# Substitutions in a nanobody designed against ribonuclease P protein

The target is the ribonuclease P protein component of *Spirochaeta thermophila*.

Target sequence: MKRSLTKKERLARPKDIQRLFLEGRKVRVKGAGLTFIENGRDYCRILFVVPRSIKSKVERNRLKRVARECVRLQKDLLPPGYDLALILFPGDYLYEARMEQFRSLLKAAELVGEMDRIS

Starting nanobody (VHH), numbered sequentially rather than by an antibody scheme: QVQLQESGGGLVQAGGSLRLSCAVSGITVSNAFMYWYRQAPGKQRELVAIIHPSGRIFYADSAKGRFTISRDNTKNTVYLQMDNLKPEDTAVYYCNAFVSGKSYWGQGTQVTVSS

Structure prediction before any mutation:
Amino acid sequence: MKRSLTKKERLARPKDIQRLFLEGRKVRVKGAGLTFIENGRDYCRILFVVPRSIKSKVERNRLKRVARECVRLQKDLLPPGYDLALILFPGDYLYEARMEQFRSLLKAAELVGEMDRIS
Amino acid sequence: QVQLQESGGGLVQAGGSLRLSCAVSGITVSNAFMYWYRQAPGKQRELVAIIHPSGRIFYADSAKGRFTISRDNTKNTVYLQMDNLKPEDTAVYYCNAFVSGKSYWGQGTQVTVSS
């Protein structure tokens, strides 16, 4: 596992996961979805979800690895203080398209600030 | 040369009020996620409030009903009004800005609430 996702950044406890899906907001773009909620911390916690329709263990593991890598490489785009669940839907998407899906989800969730306001 | 400077902390008796200010230069507060955090000795830093670029506001449970975050875009300043203070609110309070993939922190201001 790559180092950018530390133990404290894993969303793992059942109560926290239940709260996220019960109370969180959802956004979706073509090929991916994001559920998110404010967590009261100064860091994010992330859960990676694979659709139940994916039965192949190899493909389920591949989707989880792709999702983790998309977040790891773009972790500094996440504003702190959110619990998030990222789901990648199956499809014939190249690596670069998966990276863009994550960025588009952040934009749809309004989890981006404006750029270019440097004095 | 982004700078955040907190002020307004101090010693106050339980039940009292304080208003914290975070003066910001180098970025526009309305373009950033603006946070108040606090950290008591021996405890993990915890979120108090967020004001989003859109103006949407979030309060942690410990702050709801007692604290108010606001911003003044003409002064490029964020405030935290703290009412009905309790000894458990004693902490260093930090202003934080998240914008363009980067977090910027102030130095913090001490709030001490005596019983």

All structures and outcomes here are computed rather than measured, so every effect on binding is a prediction.

## 1. F33Y, R56K, S103G

F33Y, R56K and S103G are flagged for a large predicted affinity loss. In the starting binder, F33 lies against target P79, L111 and V112, R56 forms a salt bridge with target E38, and S103 grazes target P80. The variant cannot be placed reliably on the target. A tyrosine hydroxyl may suit the nonpolar patch poorly, but its effect is not isolated.

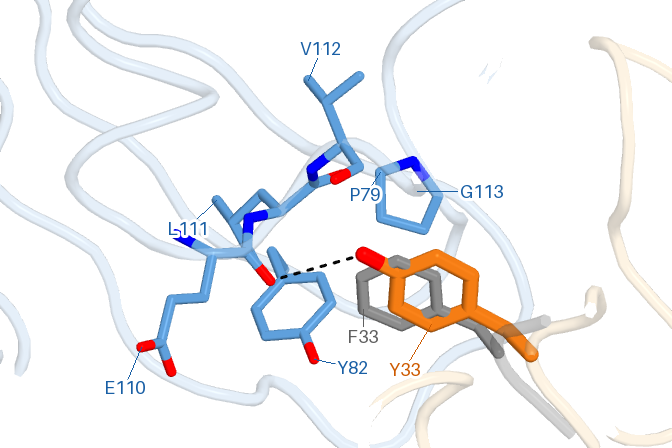
F33Y near target P79, L111 and V112, with the old side chain gray, the new one orange and target residues blue. Each close-up shows one of several predicted models, with close polar atoms joined by dashes; the discussion ignores those that don't recur across predictions.

## 2. G26A, F98P, G101A

In silico, G26A, F98P and G101A should sharply lower affinity. Binder F98, in CDR3, covers target L77 through P80, whereas G101 only brushes target D76 and G26 makes no lasting contact. No dependable binding mode emerges. Proline removes the aromatic ring and constrains the backbone, making F98P a plausible cause.

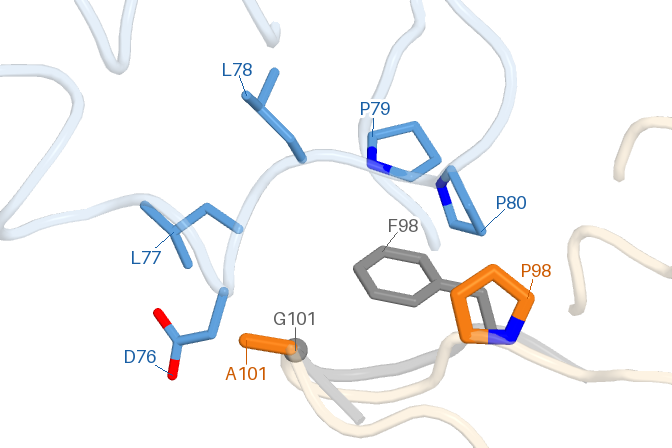
F98P and G101A, overlaid on the earlier design's pose, beside target D76 through P80.

## 3. N31Y, Y35E, G101V

Following N31Y, Y35E and G101V, the complex is predicted to be much less stable. Binder N31 shares a backbone hydrogen bond with target E114, while Y35 rests on target P80 and hydrogen-bonds to its backbone. The variant's contacts are uncertain, but the shorter, charged glutamate is unlikely to fill either role of Y35.

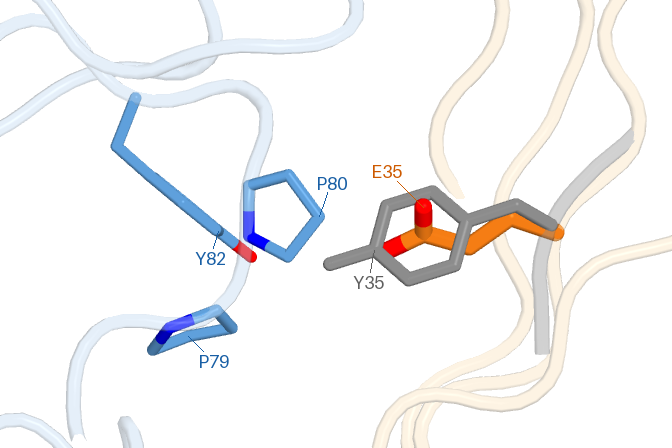
Y35E, overlaid on the earlier design's pose, with target P79, P80 and Y82.

## 4. H52K, F58H, S103V

With H52K, F58H and S103V, the binder is predicted to outperform the starting design, and it becomes the current lead. Binder position 52, in CDR2, trades a hydrogen bond to target Y82 for a salt bridge with target E38, despite the like charge of target R25 nearby. Binder R56 loses its own bridge to E38, while H58 keeps the contact F58 made there.

Binder V103 sits more fully against target P80, and framework Y37 gains packing and a backbone hydrogen bond with target R41. Charge pairing and added nonpolar contact may both contribute.

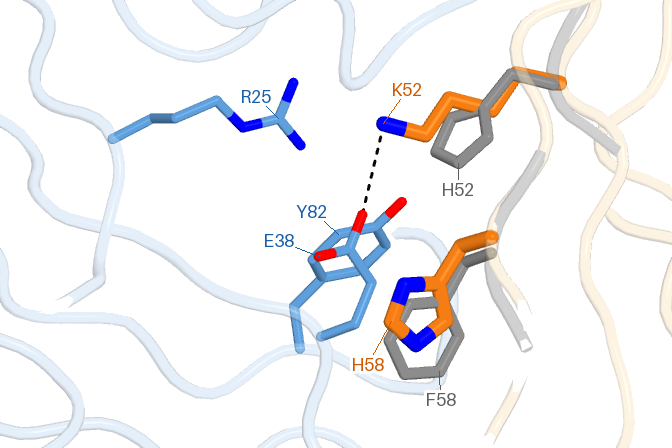
H52K and F58H with target R25, E38 and Y82.

## 5. Y35W, F98L, G101S

Y35W, F98L and G101S are flagged for a steep drop in predicted affinity relative to the current lead. Binder Y35 and F98 both contact target P80, and G101 skims target D76 and D116. The variant finds no convincing orientation. Enlarging one aromatic residue while removing the other ring may spoil their joint fit.

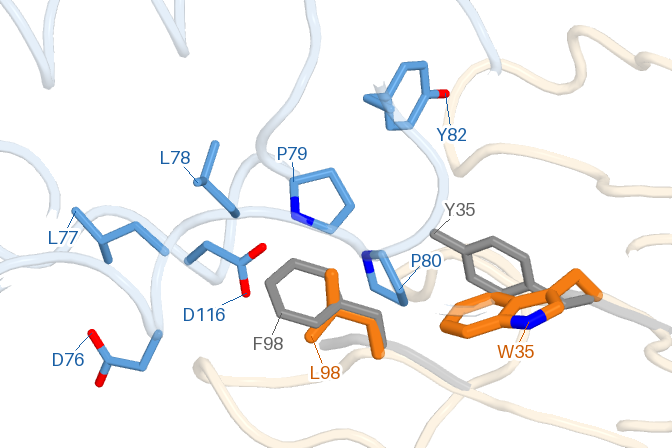
F98L and Y35W, overlaid on the earlier design's pose, near target L77 through P80 and Y82.

## 6. F33Y, H58F, V103S

In silico, F33Y, H58F and V103S should greatly weaken binding. The latter two restore the starting residues facing target E38 and P80, and the resulting complex is poorly defined. Both variants containing F33Y fare badly, consistent with a cost for a hydroxyl near target P79, L111 and V112, although neither tests it alone.

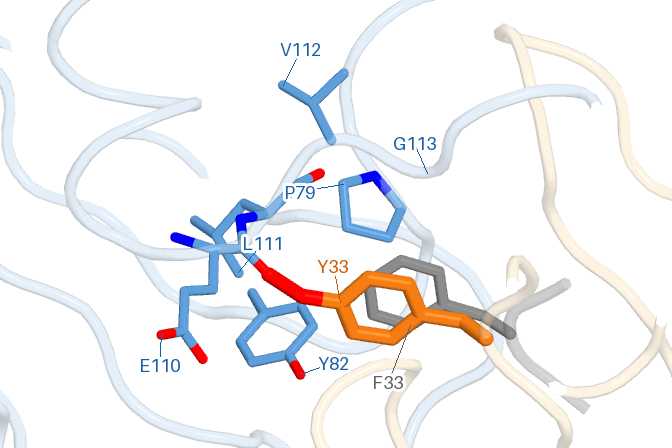
F33Y beside target P79, Y82, L111 and V112.

## 7. F33E, P53A, V103P

After F33E, P53A and V103P, the modelled complex is far less stable and has no trustworthy geometry. In the current lead, P53 lightly meets target G113 and V103 rests on target P80. Glutamate at binder position 33 would bring charge to a hydrophobic patch, and removing one proline while adding another may also disturb the loops.

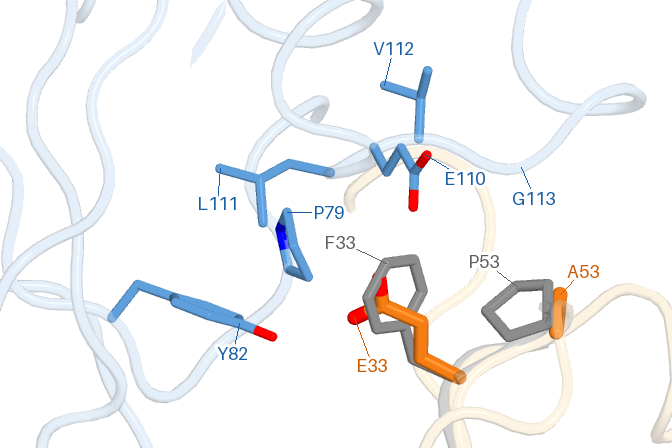
F33E and P53A, overlaid on the earlier design's pose, near target P79 and L111 through G113.

## 8. Y35W, G101Y, V103F

With Y35W, G101Y and V103F, the binder is predicted to fall far below the current lead. All three add bulk, at positions facing target P80 (binder 35 and 103) or near target D76 (binder 101). Crowding is a reasonable inference, but the variant's placement is too uncertain to show it.

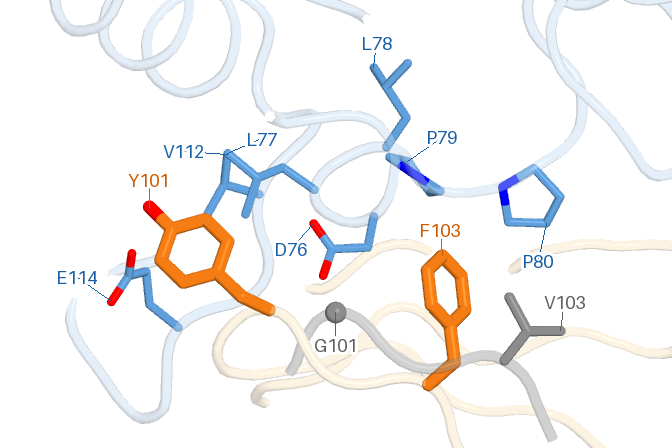
G101Y and V103F with target D76 through P80.

## 9. I50A

I50A is flagged for a predicted affinity loss. Binder I50 makes only marginal contact with target E38 and Y82, and A50 makes no persistent contact. Binder V103 also loses its packing against target P80. This single substitution suggests that isoleucine's bulk helps seat the binder despite its light direct contact.

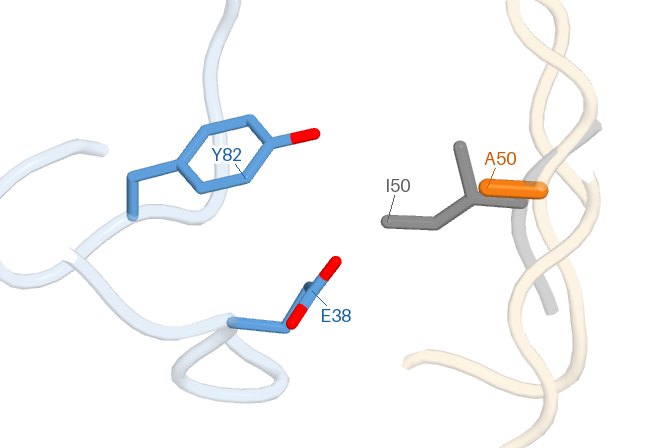
I50A with target E38 and Y82.

## 10. Y35I, H58R, G101H

In silico, Y35I, H58R and G101H should lower affinity substantially. Arginine at binder position 58 could in principle pair with target E38, which H58 contacts, but no reliable complex supports this. Isoleucine cannot make the hydrogen bond from binder Y35 to the backbone of target P80, which may outweigh any benefit.

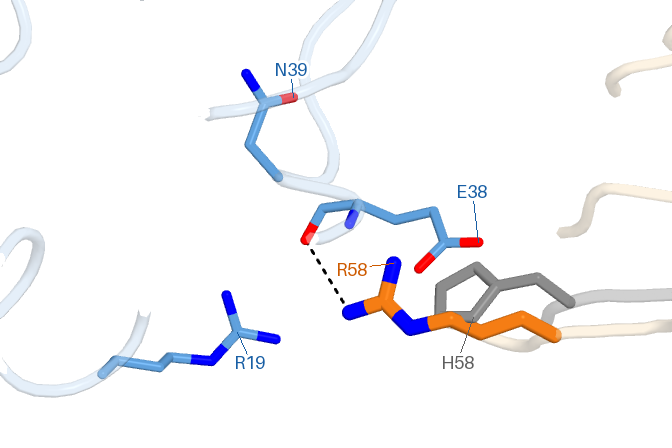
H58R with target R19, E38 and N39.

## 11. F33P

Following F33P, the complex is predicted to be more stable, and this variant becomes the current lead. Binder P33 keeps contact with target V112 but gives up P79 and L111. Elsewhere, binder V2 meets target M115, N31 hydrogen-bonds to target D116, and R45 adds packing against target D42. The aromatic ring thus appears dispensable, and a smaller nonpolar residue may let other parts of the binder settle closer.

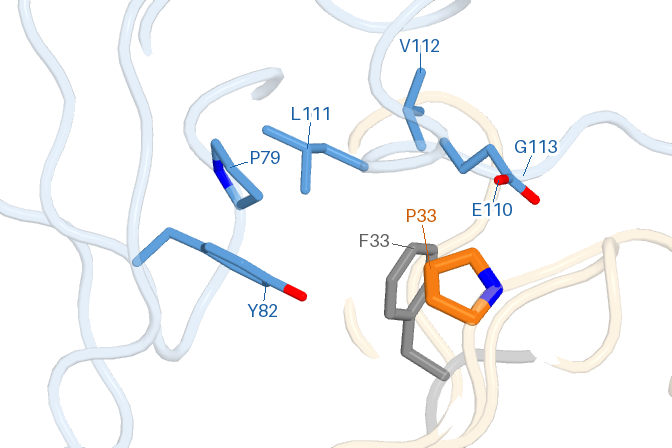
F33P with target P79, L111 and V112.

## 12. T28F, Y35S, S100D

With T28F, Y35S and S100D, the binder is predicted to underperform the current lead by a wide margin. Binder F28 touches target D116 without the hydrogen bond T28 made, and S35 loses both interactions with target P80. Binder D100 keeps the backbone hydrogen bond with target G113, adding contact with target E114 and a hydrogen bond to the M115 backbone. These additions apparently cannot offset the losses.

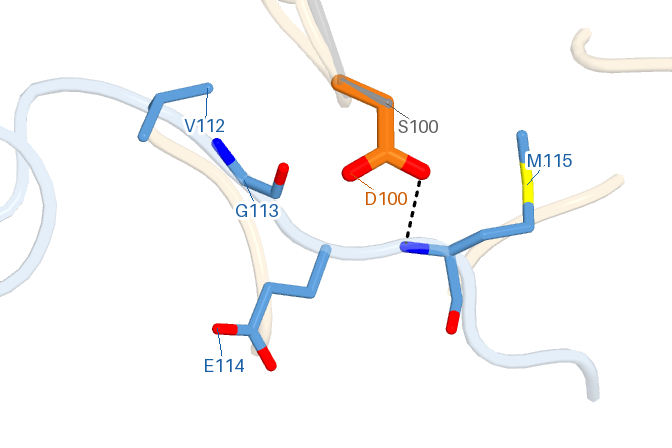
S100D with target V112 through M115.

## 13. F98I

F98I is flagged for a large loss of computed affinity. In the current lead, F98 contacts target L77 through P80 and V112, and its backbone hydrogen-bonds to that of target G113. With isoleucine, no credible binding mode remains. Because the substitution stands alone, it suggests that hydrophobicity is insufficient here and that phenylalanine's shape matters.

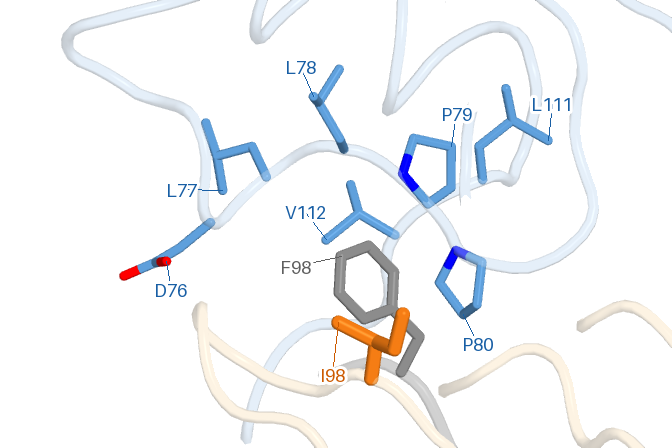
F98I, overlaid on the earlier design's pose, with target L77 through P80 and V112.

## 14. P33L, V99I, G101R

In silico, P33L, V99I and G101R should raise affinity, and all three pass into the current lead. Binder L33 reaches target L111 as well as V112, and I99 retains valine's contacts with target G113 through M115. Where G101 made only glancing contact, R101 lies against target D76 and L77 and forms a salt bridge with D76.

Binder Q44 gains a hydrogen bond to target R41, and R56 a salt bridge with target E110. Binder V2, T28 and P53 lose interactions with target M115, D116 and E110, respectively. The new charge pairs and leucine's nonpolar fit are plausible contributors, but they cannot be separated.

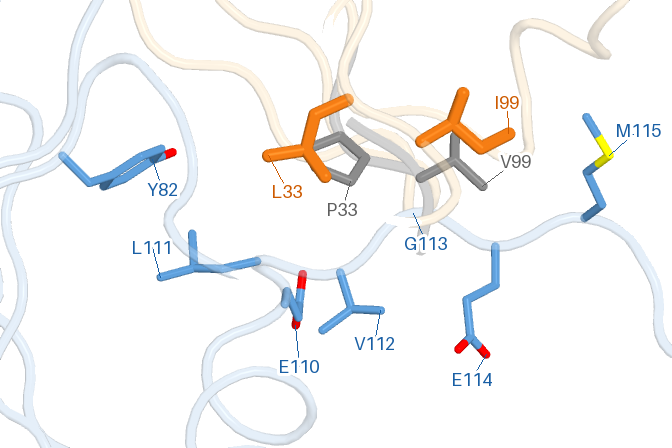
P33L and V99I with target L111 through M115.

## 15. A32H

After A32H, the complex is expected to be much less stable. Binder A32 only grazes target G113, whereas H32 hydrogen-bonds to target D116. Binder T28 and N31 gain interactions with target D116 and E114, respectively. However, binder I99 loses contact with target G113 and E114, and Q44 loses its bond to target R41. The larger residue may shift the target's C-terminal loop away from CDR3.

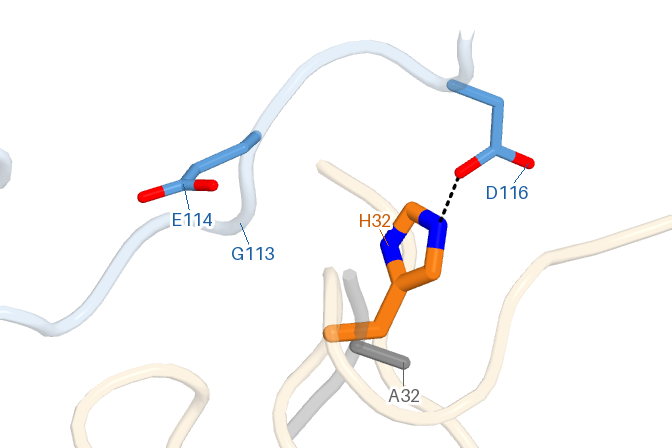
A32H with target G113, E114 and D116.

## 16. A32V, F98W, V103T

With A32V, F98W and V103T, the binder is predicted to trail the current lead badly. Binder W98 keeps the contacts with target L77 through P80 and adds D76, while V32 just brushes target E114 and T103 retains little contact with target P80. Binder L33 shifts from target L111 and V112 to P79, and Q44 loses its bond to target R41. Binder N31 and S100 gain contact with target E114 and M115, respectively. The larger ring may displace its neighbours, though the other substitutions could share the blame.

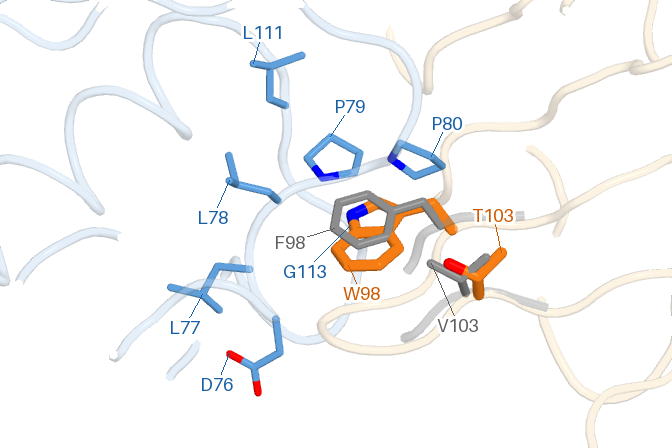
F98W and V103T with target D76 through P80 and L111.

## Final design and target preferences

Variant 14 is the best overall and is predicted to bind far better than the starting design. It carries F33L, H52K, F58H, V99I, G101R and S103V.

Final sequence: QVQLQESGGGLVQAGGSLRLSCAVSGITVSNALMYWYRQAPGKQRELVAIIKPSGRIHYADSAKGRFTISRDNTKNTVYLQMDNLKPEDTAVYYCNAFISRKVYWGQGTQVTVSS

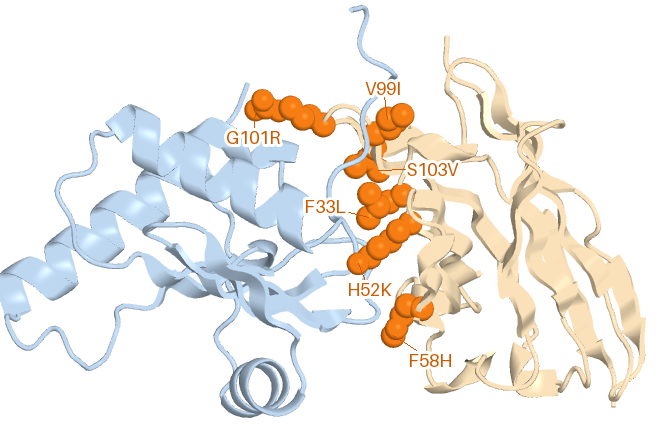
The final complex, with the target pale blue, the binder pale orange and side chains that differ from the start as orange spheres.

The predictions favor a closely fitted nonpolar core around target L77 through P80: phenylalanine at binder position 98, tyrosine at 35 for its ring and hydroxyl, and valine at 103. Support is most direct for F98. Every replacement of Y35 also fares badly, though always alongside other substitutions. Near target L111 and V112, binder position 33 appears to prefer a moderately sized nonpolar residue such as leucine or proline. Along target G113 through M115, binder I99 supplies packing, and N31 and S100 supply backbone hydrogen bonds.

Around this core, the models favor basic residues facing acidic ones, with binder R45, R56 and R101 pairing with target D42, E110 and D76, respectively. Binder K52 ends up against target E110 and hydrogen-bonded to the A109 backbone, while H58 contacts target E38. Framework Y37, Q44, L47 and W105 hold the target's G40 to D42 loop.

The predictions disfavor trimming binder I50 to alanine and, less conclusively, placing tyrosine or glutamate at 33. Position 32 is best kept small, since even a new hydrogen bond there accompanies a large predicted loss.